The chemical problem at this site was one of contrast. The target, a DUF4170 domain-containing protein from Acetobacteraceae, presents a helical face where acidic and basic side chains sit among greasy ones, next to strands rich in aromatic and aliphatic residues. A binder had to satisfy the charges without wasting the hydrophobic surface. The binder was a nanobody, which contacts its target mainly through three loops, CDR1 to CDR3.

Target sequence: MNDPLASREIWVVWGGIFRDTSFTDLEAGTEELHGPFHSLADAEKVWLERMRRMVDIASHRLFVLRAVPAAGNTP

Starting nanobody: QVQLVESGGGLVQAGGSLRLSCAASGSDLDLILMGWYRQAPGKQREVVATSTSTRITDYADSVKGRFTISRDNDKNTVDLQMNNLKPEDTADYYCRAENRNLNPPKLDYWGQGTQVTVSS

Backbone model:
Amino acid sequence: MNDPLASREIWVVWGGIFRDTSFTDLEAGTEELHGPFHSLADAEKVWLERMRRMVDIASHRLFVLRAVPAAGNTP
Amino acid sequence: QVQLVESGGGLVQAGGSLRLSCAASGSDLDLILMGWYRQAPGKQREVVATSTSTRITDYADSVKGRFTISRDNDKNTVDLQMNNLKPEDTADYYCRAENRNLNPPKLDYWGQGTQVTVSS
């Protein structure tokens, strides 16, 4: 059984090497972006593979992010 | 904040089995990773098994075929079924979780650990 809404998901994997382990300031020139992915599972596969390869760099961090239409959020 | 509570450790004879359980509670339980790490005396902490939120699993080579990780996202638990235990599996076992959010108060959470001792 197919979930017709699952094909509308847009996920990305984003991050890079940050200036320290607070992960607040991205080091220039190190940003990476992977995607788009249409399922959380596909994004998590790439996230896991990249995090594993970069395990020796403590200030490296990637995040799995879901794209959300901006029109749905108002204060 | 996330709290992790482990259970299930103990003393077991070689060839035996144990099941470890870890329950996550608190706020912001959007956890991309939950898993088990271990540390034997005098050794570095090593990954044993991990599961992503969609249950993509990864195992250390030394435990493949003997250990099985299972994650229940409704209960926010991760369990480690350990079969055919060997003396070299003796260690403190720690639950770990990683938050998905960009700016959480804390990115990584650790439990207090549970001791597993495998006697020959």

Residues were numbered sequentially along each chain. Every structure and every effect described here was computed; no binding was measured.

In the starting model, CDR2 of the binder lay over the target helices. Binder Thr52, Ser53 and Thr54 hydrogen-bonded to target Glu44, Ile56 covered Ala41, Glu44 and Lys45, and Asp58 formed a salt bridge with Arg52. CDR3 reached the strands: binder Leu102 packed on target Trp14, Phe63 and Leu65, while Glu98 and Asp108 paired with Arg61. From CDR1, binder Ile32 and Leu33 met target Trp47.

### Candidate 1: Asn101→Gly

Asn101 sat in CDR3. On the matter of Asn101→Gly, binding was predicted to be essentially unaffected. The asparagine had only a marginal contact with target Phe63, and glycine kept the same faint touch. With so little interaction at stake, removing the side chain plausibly cost nothing. The starting nanobody remained the best design so far.

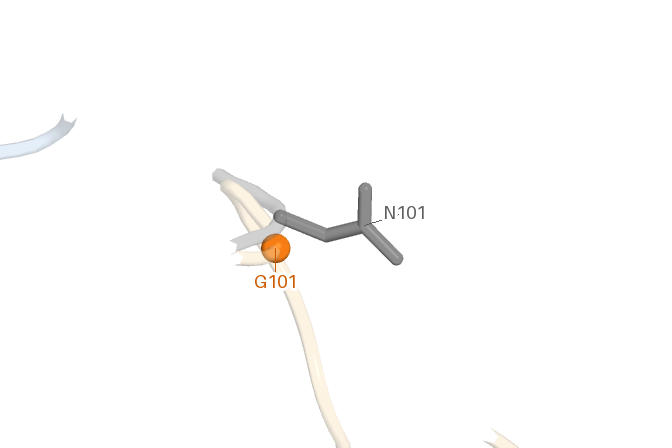
Close-up of Asn101→Gly, with the old side chain in gray and the new one in orange; target residues would appear in blue, but none is close enough to be drawn. The close-ups each come from a single predicted structure, whose polar contacts are dashed; a bond that most other predictions lack is treated as absent in the text.

### Candidate 2: Ile56→Val, Arg100→Gly and Asn101→Gly

This candidate combined one CDR2 substitution with two in CDR3. Here's the takeaway for Ile56→Val, Arg100→Gly and Asn101→Gly together: binding was predicted to deteriorate. Ile56 had packed on target Ala41, Glu44 and Lys45, and Arg100 on Val64. The new model gave no trustworthy placement, so no replacement contacts could be read. Valine and glycine both offer less side chain for packing, which may have contributed, but the substitutions were not separated. None was carried forward.

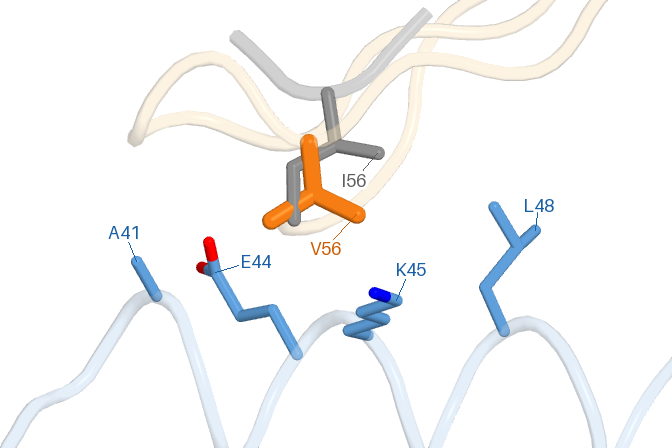
Close-up of Ile56→Val near target Ala41, Glu44, Lys45 and Leu48.

### Candidate 3: Thr52→Tyr and Thr54→Ile

Both positions lay in CDR2. For Thr52→Tyr with Thr54→Ile, the predicted binding outlook was strongly negative. Each threonine had hydrogen-bonded to target Glu44 through its side chain; Thr54 added a backbone hydrogen bond and packed on Leu40 and Ala41. The variant's position on the target could not be modelled reliably. Both newcomers are bulkier, and isoleucine cannot hydrogen-bond through its side chain, a likely handicap beside a glutamate. The pair's separate effects stayed unknown, and the starting nanobody was retained.

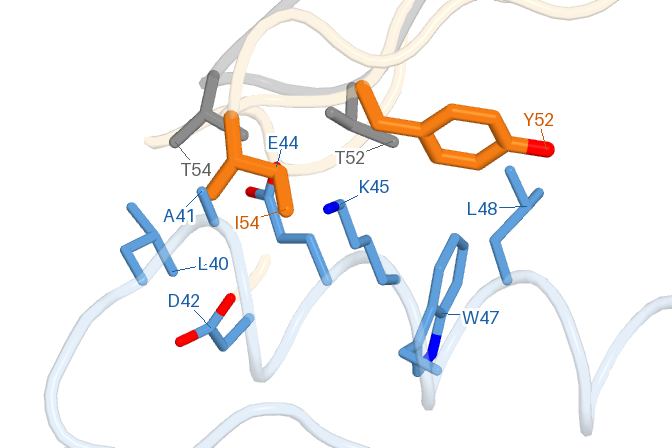
Close-up of Thr52→Tyr and Thr54→Ile, laid onto the earlier design's pose, near target Leu40, Ala41, Asp42, Glu44, Lys45, Trp47 and Leu48.

### Candidate 4: Asp58→Glu and Leu102→Pro

One substitution fell in CDR2 and the other in CDR3. In this binder, Asp58→Glu plus Leu102→Pro was predicted to boost binding. Glu58 preserved the salt bridge with target Arg52 and also packed on Arg52 and Leu48, consistent with its longer side chain. Pro102 kept the packing on Phe63 and Leu65 but gave up Trp14. The gain belonged to the pair, since neither change was tested alone. Both were carried forward in the new best design so far.

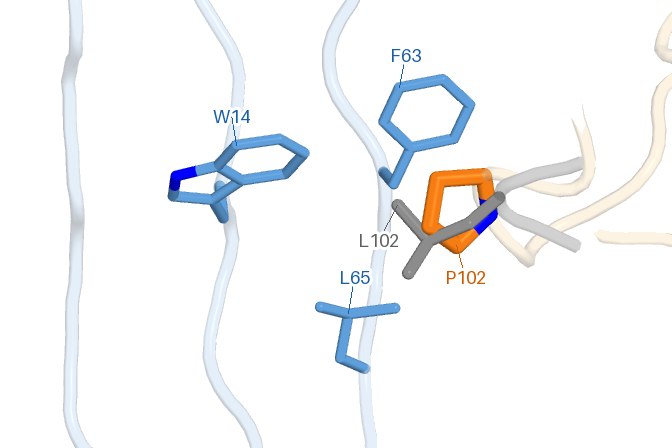
Close-up of Leu102→Pro near target Trp14, Phe63 and Leu65.

### Candidate 5: Thr54→Tyr

On the matter of Thr54→Tyr, binding was predicted to suffer badly. In the best design so far, Thr54 packed on target Leu40, Ala41 and Glu44 and hydrogen-bonded to Glu44 through both backbone and side chain. With tyrosine, the model no longer settled on a dependable arrangement. Tyrosine retains a hydroxyl group, so polarity alone would not account for the loss; its much larger size is the likelier problem. Thr54 was kept.

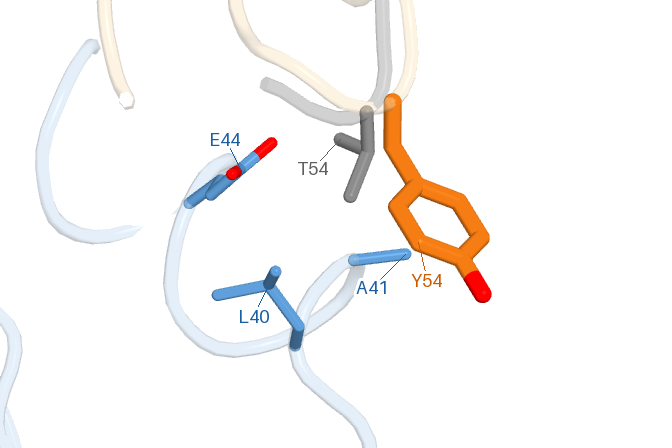
Close-up of Thr54→Tyr near target Leu40, Ala41 and Glu44.

### Candidate 6: Asn101→Gly

The substitution from the first candidate was now placed alongside Glu58 and Pro102. Here's the takeaway for Asn101→Gly in this setting: binding was predicted to improve. Asn101 had grazed target Phe63, Val64 and Leu65; Gly101 still grazed Phe63 and Leu65. These faint contacts do not explain the gain. Because the same change had been neutral in the starting nanobody, its benefit appeared to depend on the surrounding sequence. Gly101 joined the best design so far.

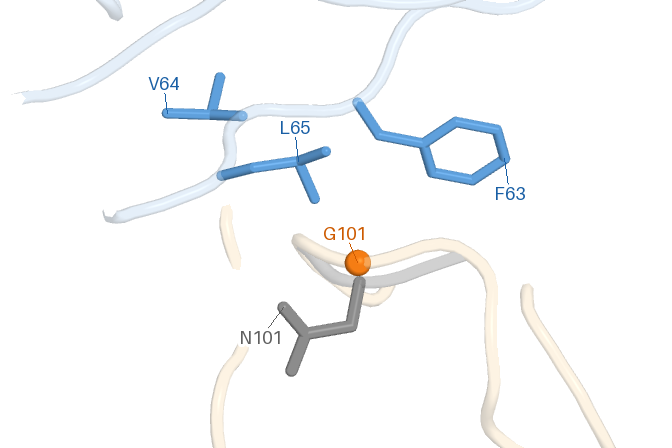
Close-up of Asn101→Gly near target Phe63, Val64 and Leu65.

### Candidate 7: Leu107→Phe

Leu107 stood near the end of CDR3. For Leu107→Phe, the predicted binding outlook was neutral. Leucine had packed on target Phe23 and Phe63, with a backbone hydrogen bond to Arg61, and phenylalanine reproduced all of these contacts. Elsewhere, binder Pro102 lost its packing on Trp14. One hydrophobic side chain had replaced another on an aromatic patch, which plausibly explains the small effect. Leu107 stayed in place for the time being.

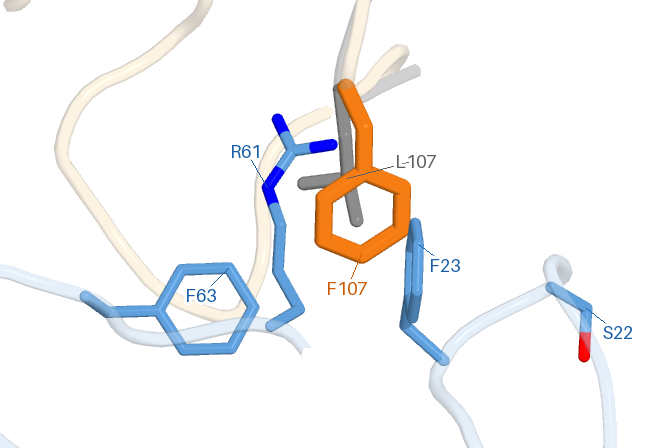
Close-up of Leu107→Phe near target Ser22, Phe23, Arg61 and Phe63.

### Candidate 8: Ser53→Thr and Gly101→Asp

In this binder, Ser53→Thr in CDR2 together with Gly101→Asp in CDR3 was predicted to reduce binding. Thr53 preserved both the backbone and side-chain hydrogen bonds to target Glu44 and gained packing on Leu40. Asp101 kept a slight touch on Phe63 but lost the one on Leu65, while binder Leu107 gained packing on Arg61. A charged aspartate beside hydrophobic target residues is a possible cause, although the pair was never separated. Neither substitution was adopted.

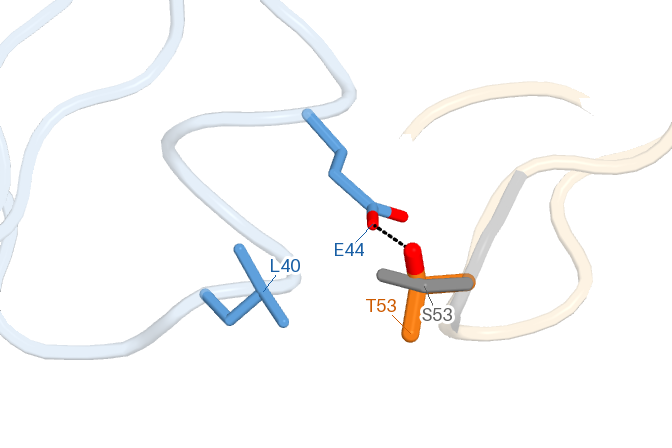
Close-up of Ser53→Thr near target Leu40 and Glu44.

### Candidate 9: Ser53→Arg

On the matter of Ser53→Arg, binding was predicted to suffer severely. Ser53 had hydrogen-bonded to target Glu44 through its backbone and its side chain. The arginine variant yielded no reliable placement. Opposite charges should attract here, so charge does not explain the loss; arginine's far greater size may have been hard to accommodate in this sequence. Ser53 was retained.

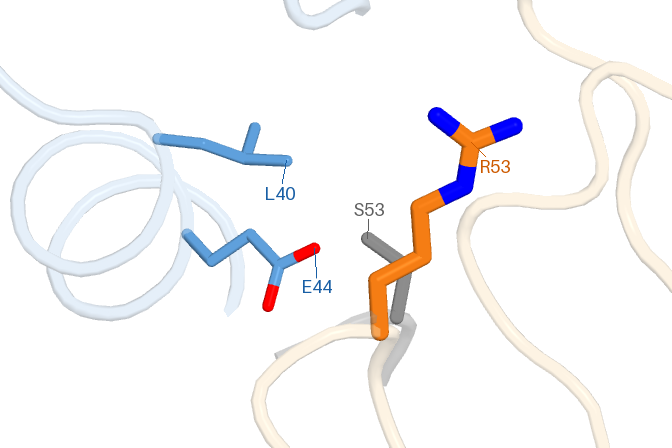
Close-up of Ser53→Arg, laid onto the earlier design's pose, near target Leu40 and Glu44.

### Candidate 10: Glu58→Asp, Arg100→Ser and Pro102→Ile

Here's the takeaway for Glu58→Asp, Arg100→Ser and Pro102→Ile combined: binding was predicted to deteriorate greatly. Asp58 held the salt bridge with target Arg52 but lost packing on Leu48. Ile102 matched proline's contacts with Trp14, Phe63 and Leu65. The clearest loss came at position 100, where arginine had packed on Trp11 and Val64 and hydrogen-bonded to the Val64 backbone through both its own backbone and its side chain. Ser100 only brushed Phe63 and Val64, as might be expected of a short, uncharged side chain. Still, the three effects could not be separated, and all were dropped.

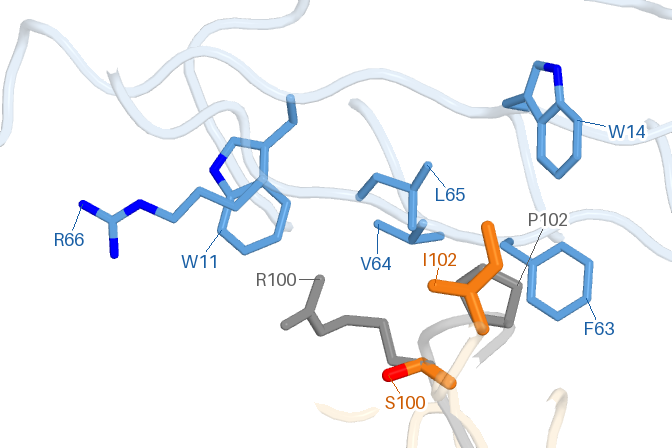
Close-up of Arg100→Ser and Pro102→Ile near target Trp11, Trp14, Phe63, Val64, Leu65 and Arg66.

### Candidate 11: Thr54→Phe

For Thr54→Phe, the predicted binding outlook was strongly negative. Threonine's packing on target Leu40, Ala41 and Glu44, and its paired hydrogen bonds to Glu44, had no dependable counterpart in the new model. Phenylalanine is larger and lacks a polar group, so it plausibly suits this spot on both counts less well than threonine. The best design so far kept Thr54.

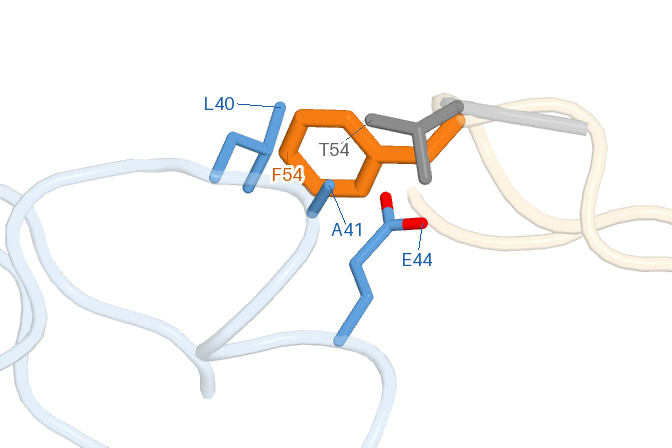
Close-up of Thr54→Phe, laid onto the earlier design's pose, near target Leu40, Ala41 and Glu44.

### Candidate 12: Thr52→Asn, Arg100→Trp and Pro102→Ile

In this binder, Thr52→Asn, Arg100→Trp and Pro102→Ile together were predicted to reduce binding sharply. The parent contacts at stake were Thr52 with target Glu44, Arg100 with Trp11 and Val64, and Pro102 with Trp14, Phe63 and Leu65. None could be followed into the variant, whose pose was unreliable. Tryptophan cannot supply arginine's positive charge, but the blame could not be assigned to any one substitution. All three were set aside.

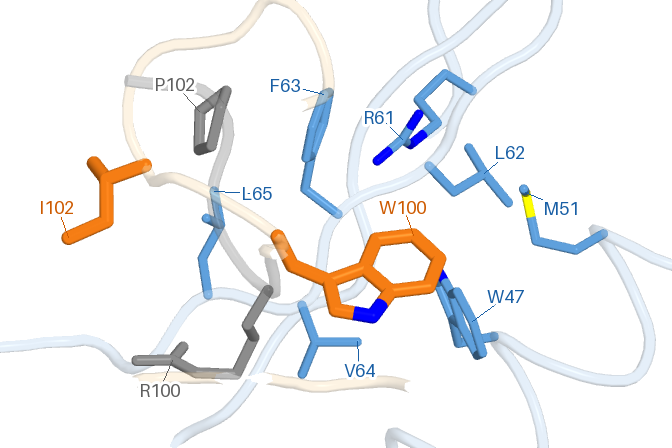
Close-up of Arg100→Trp and Pro102→Ile, laid onto the earlier design's pose, near target Trp47, Met51, Arg61, Leu62, Phe63, Val64 and Leu65.

### Candidate 13: Asp28→Phe

On the matter of Asp28→Phe, binding was predicted to be largely unaffected. Asp28, in CDR1, made no lasting contact with the target, and neither did its replacement. Even a drastic switch from a charged to an aromatic side chain would be expected to matter little where nothing is touched. Asp28 stayed.

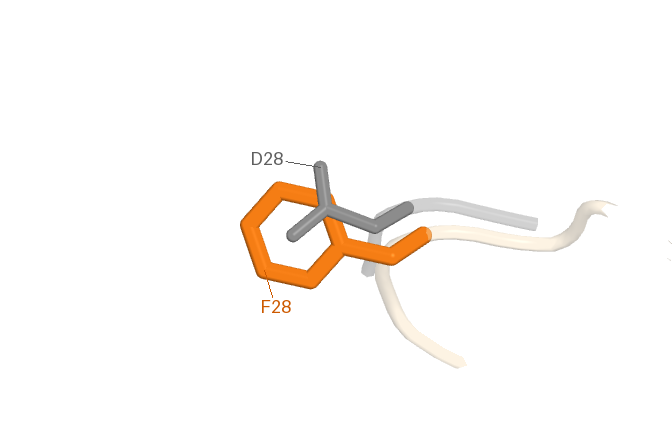
Close-up of Asp28→Phe, with no target residue close enough to be drawn.

### Candidate 14: Ser53→Arg, Asn99→Ser and Leu107→Phe

Here's the takeaway for Ser53→Arg, Asn99→Ser and Leu107→Phe as a set: binding was predicted to improve. Arg53 gave up serine's side-chain hydrogen bond to target Glu44, kept the backbone one and packed on Leu40. Ser99, like Asn99, barely reached Arg61. Phe107 repeated leucine's contacts with Phe23, Phe63 and Arg61. Binder Glu98 gained packing on Trp47, while Pro102 lost Trp14. Arg53 alone had looked harmful and Phe107 alone neutral, so the benefit seemed to depend on the combination; the contacts do not show why. All three entered the new best design so far.

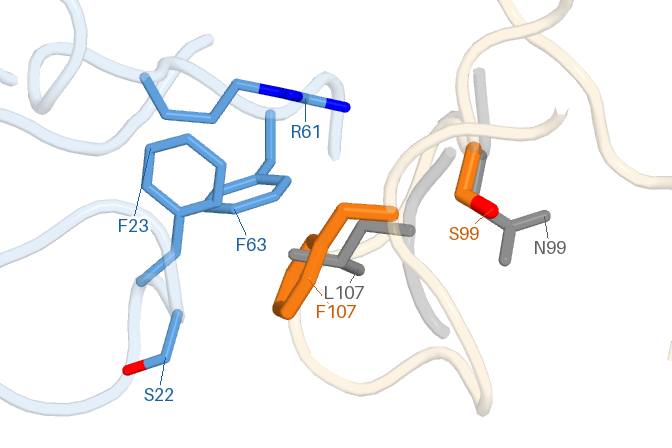
Close-up of Leu107→Phe and Asn99→Ser near target Ser22, Phe23, Arg61 and Phe63.

### Candidate 15: Glu98→Tyr

For Glu98→Tyr, the predicted binding outlook was strongly negative. Glu98, in CDR3, had packed on target Trp47 and formed a salt bridge with Arg61. No trustworthy pose emerged for the tyrosine variant. Tyrosine is aromatic but carries no negative charge to pair with arginine, which likely contributed to the loss. Glu98 was preserved.

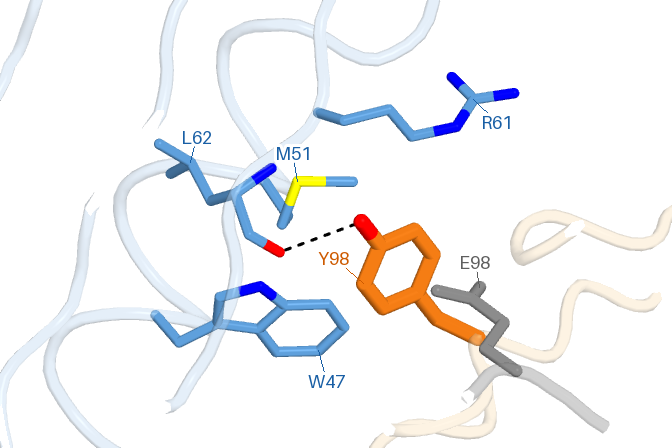
Close-up of Glu98→Tyr near target Trp47, Met51, Arg61 and Leu62.

### Candidate 16: Pro102→Leu

In this binder, Pro102→Leu was predicted to reduce binding substantially. Leu102 maintained proline's packing on target Phe63 and Leu65 and even added Trp14, so the contacts do not account for the setback. Proline's restricted backbone may help hold the loop in shape, though this remains an inference. Pro102 was kept.

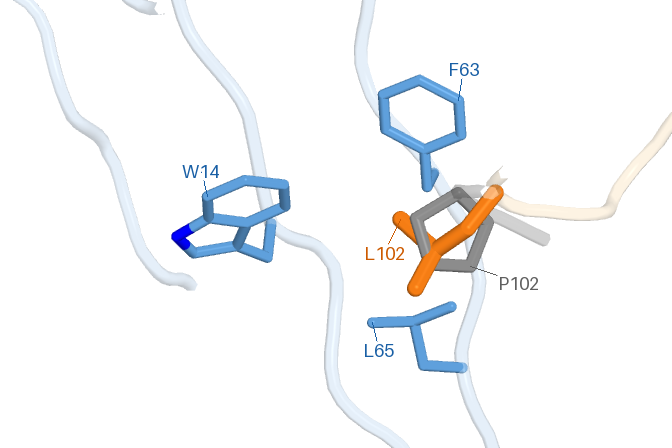
Close-up of Pro102→Leu near target Trp14, Phe63 and Leu65.

### The best design overall

The fourteenth candidate finished as the best overall and was predicted to bind far better than the starting nanobody. It carried Ser53→Arg, Asp58→Glu, Asn99→Ser, Asn101→Gly, Leu102→Pro and Leu107→Phe.

Final nanobody: QVQLVESGGGLVQAGGSLRLSCAASGSDLDLILMGWYRQAPGKQREVVATSTRTRITEYADSVKGRFTISRDNDKNTVDLQMNNLKPEDTADYYCRAESRGPNPPKFDYWGQGTQVTVSS

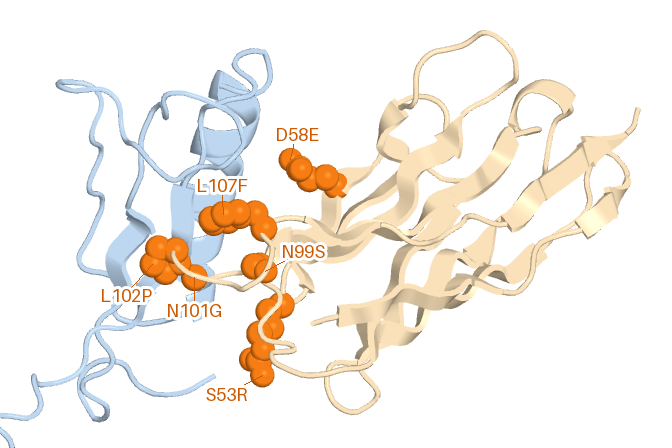
The whole final complex, with the target in pale blue, the binder in pale orange and the side chains that differ from the start as orange spheres.

### What this target wants from a binder

The predictions favored a polar CDR2 over the target helices. Position 54 was the clearest case: a small, hydrogen-bonding threonine suited Glu44, Leu40 and Ala41, while tyrosine and phenylalanine each looked very poor. Thr52 also served Glu44, but its replacements were tested only in combinations. Position 53 depended on context, with arginine unfavorable alone yet acceptable alongside Ser99 and Phe107. At position 58, an acidic residue was needed to pair with Arg52; glutamate added packing, though its own benefit was never isolated.

In CDR3, the predictions favored a negative charge at position 98 to meet Arg61, where Asp108 also paired. Arg100 appeared valuable for its contacts with Trp11 and Val64, although every test there included other changes. Proline was preferred over leucine at position 102 against Phe63 and Leu65, and a hydrophobic residue at position 107 suited Phe23 and Phe63. Glycine at position 101 was neutral or helpful, depending on the background.

The main things to avoid were bulky aromatics at position 54, loss of the charge at position 98, and the assumption that more contacts mean better binding: Leu102 touched more of the target than Pro102 and still fared far worse in the predictions.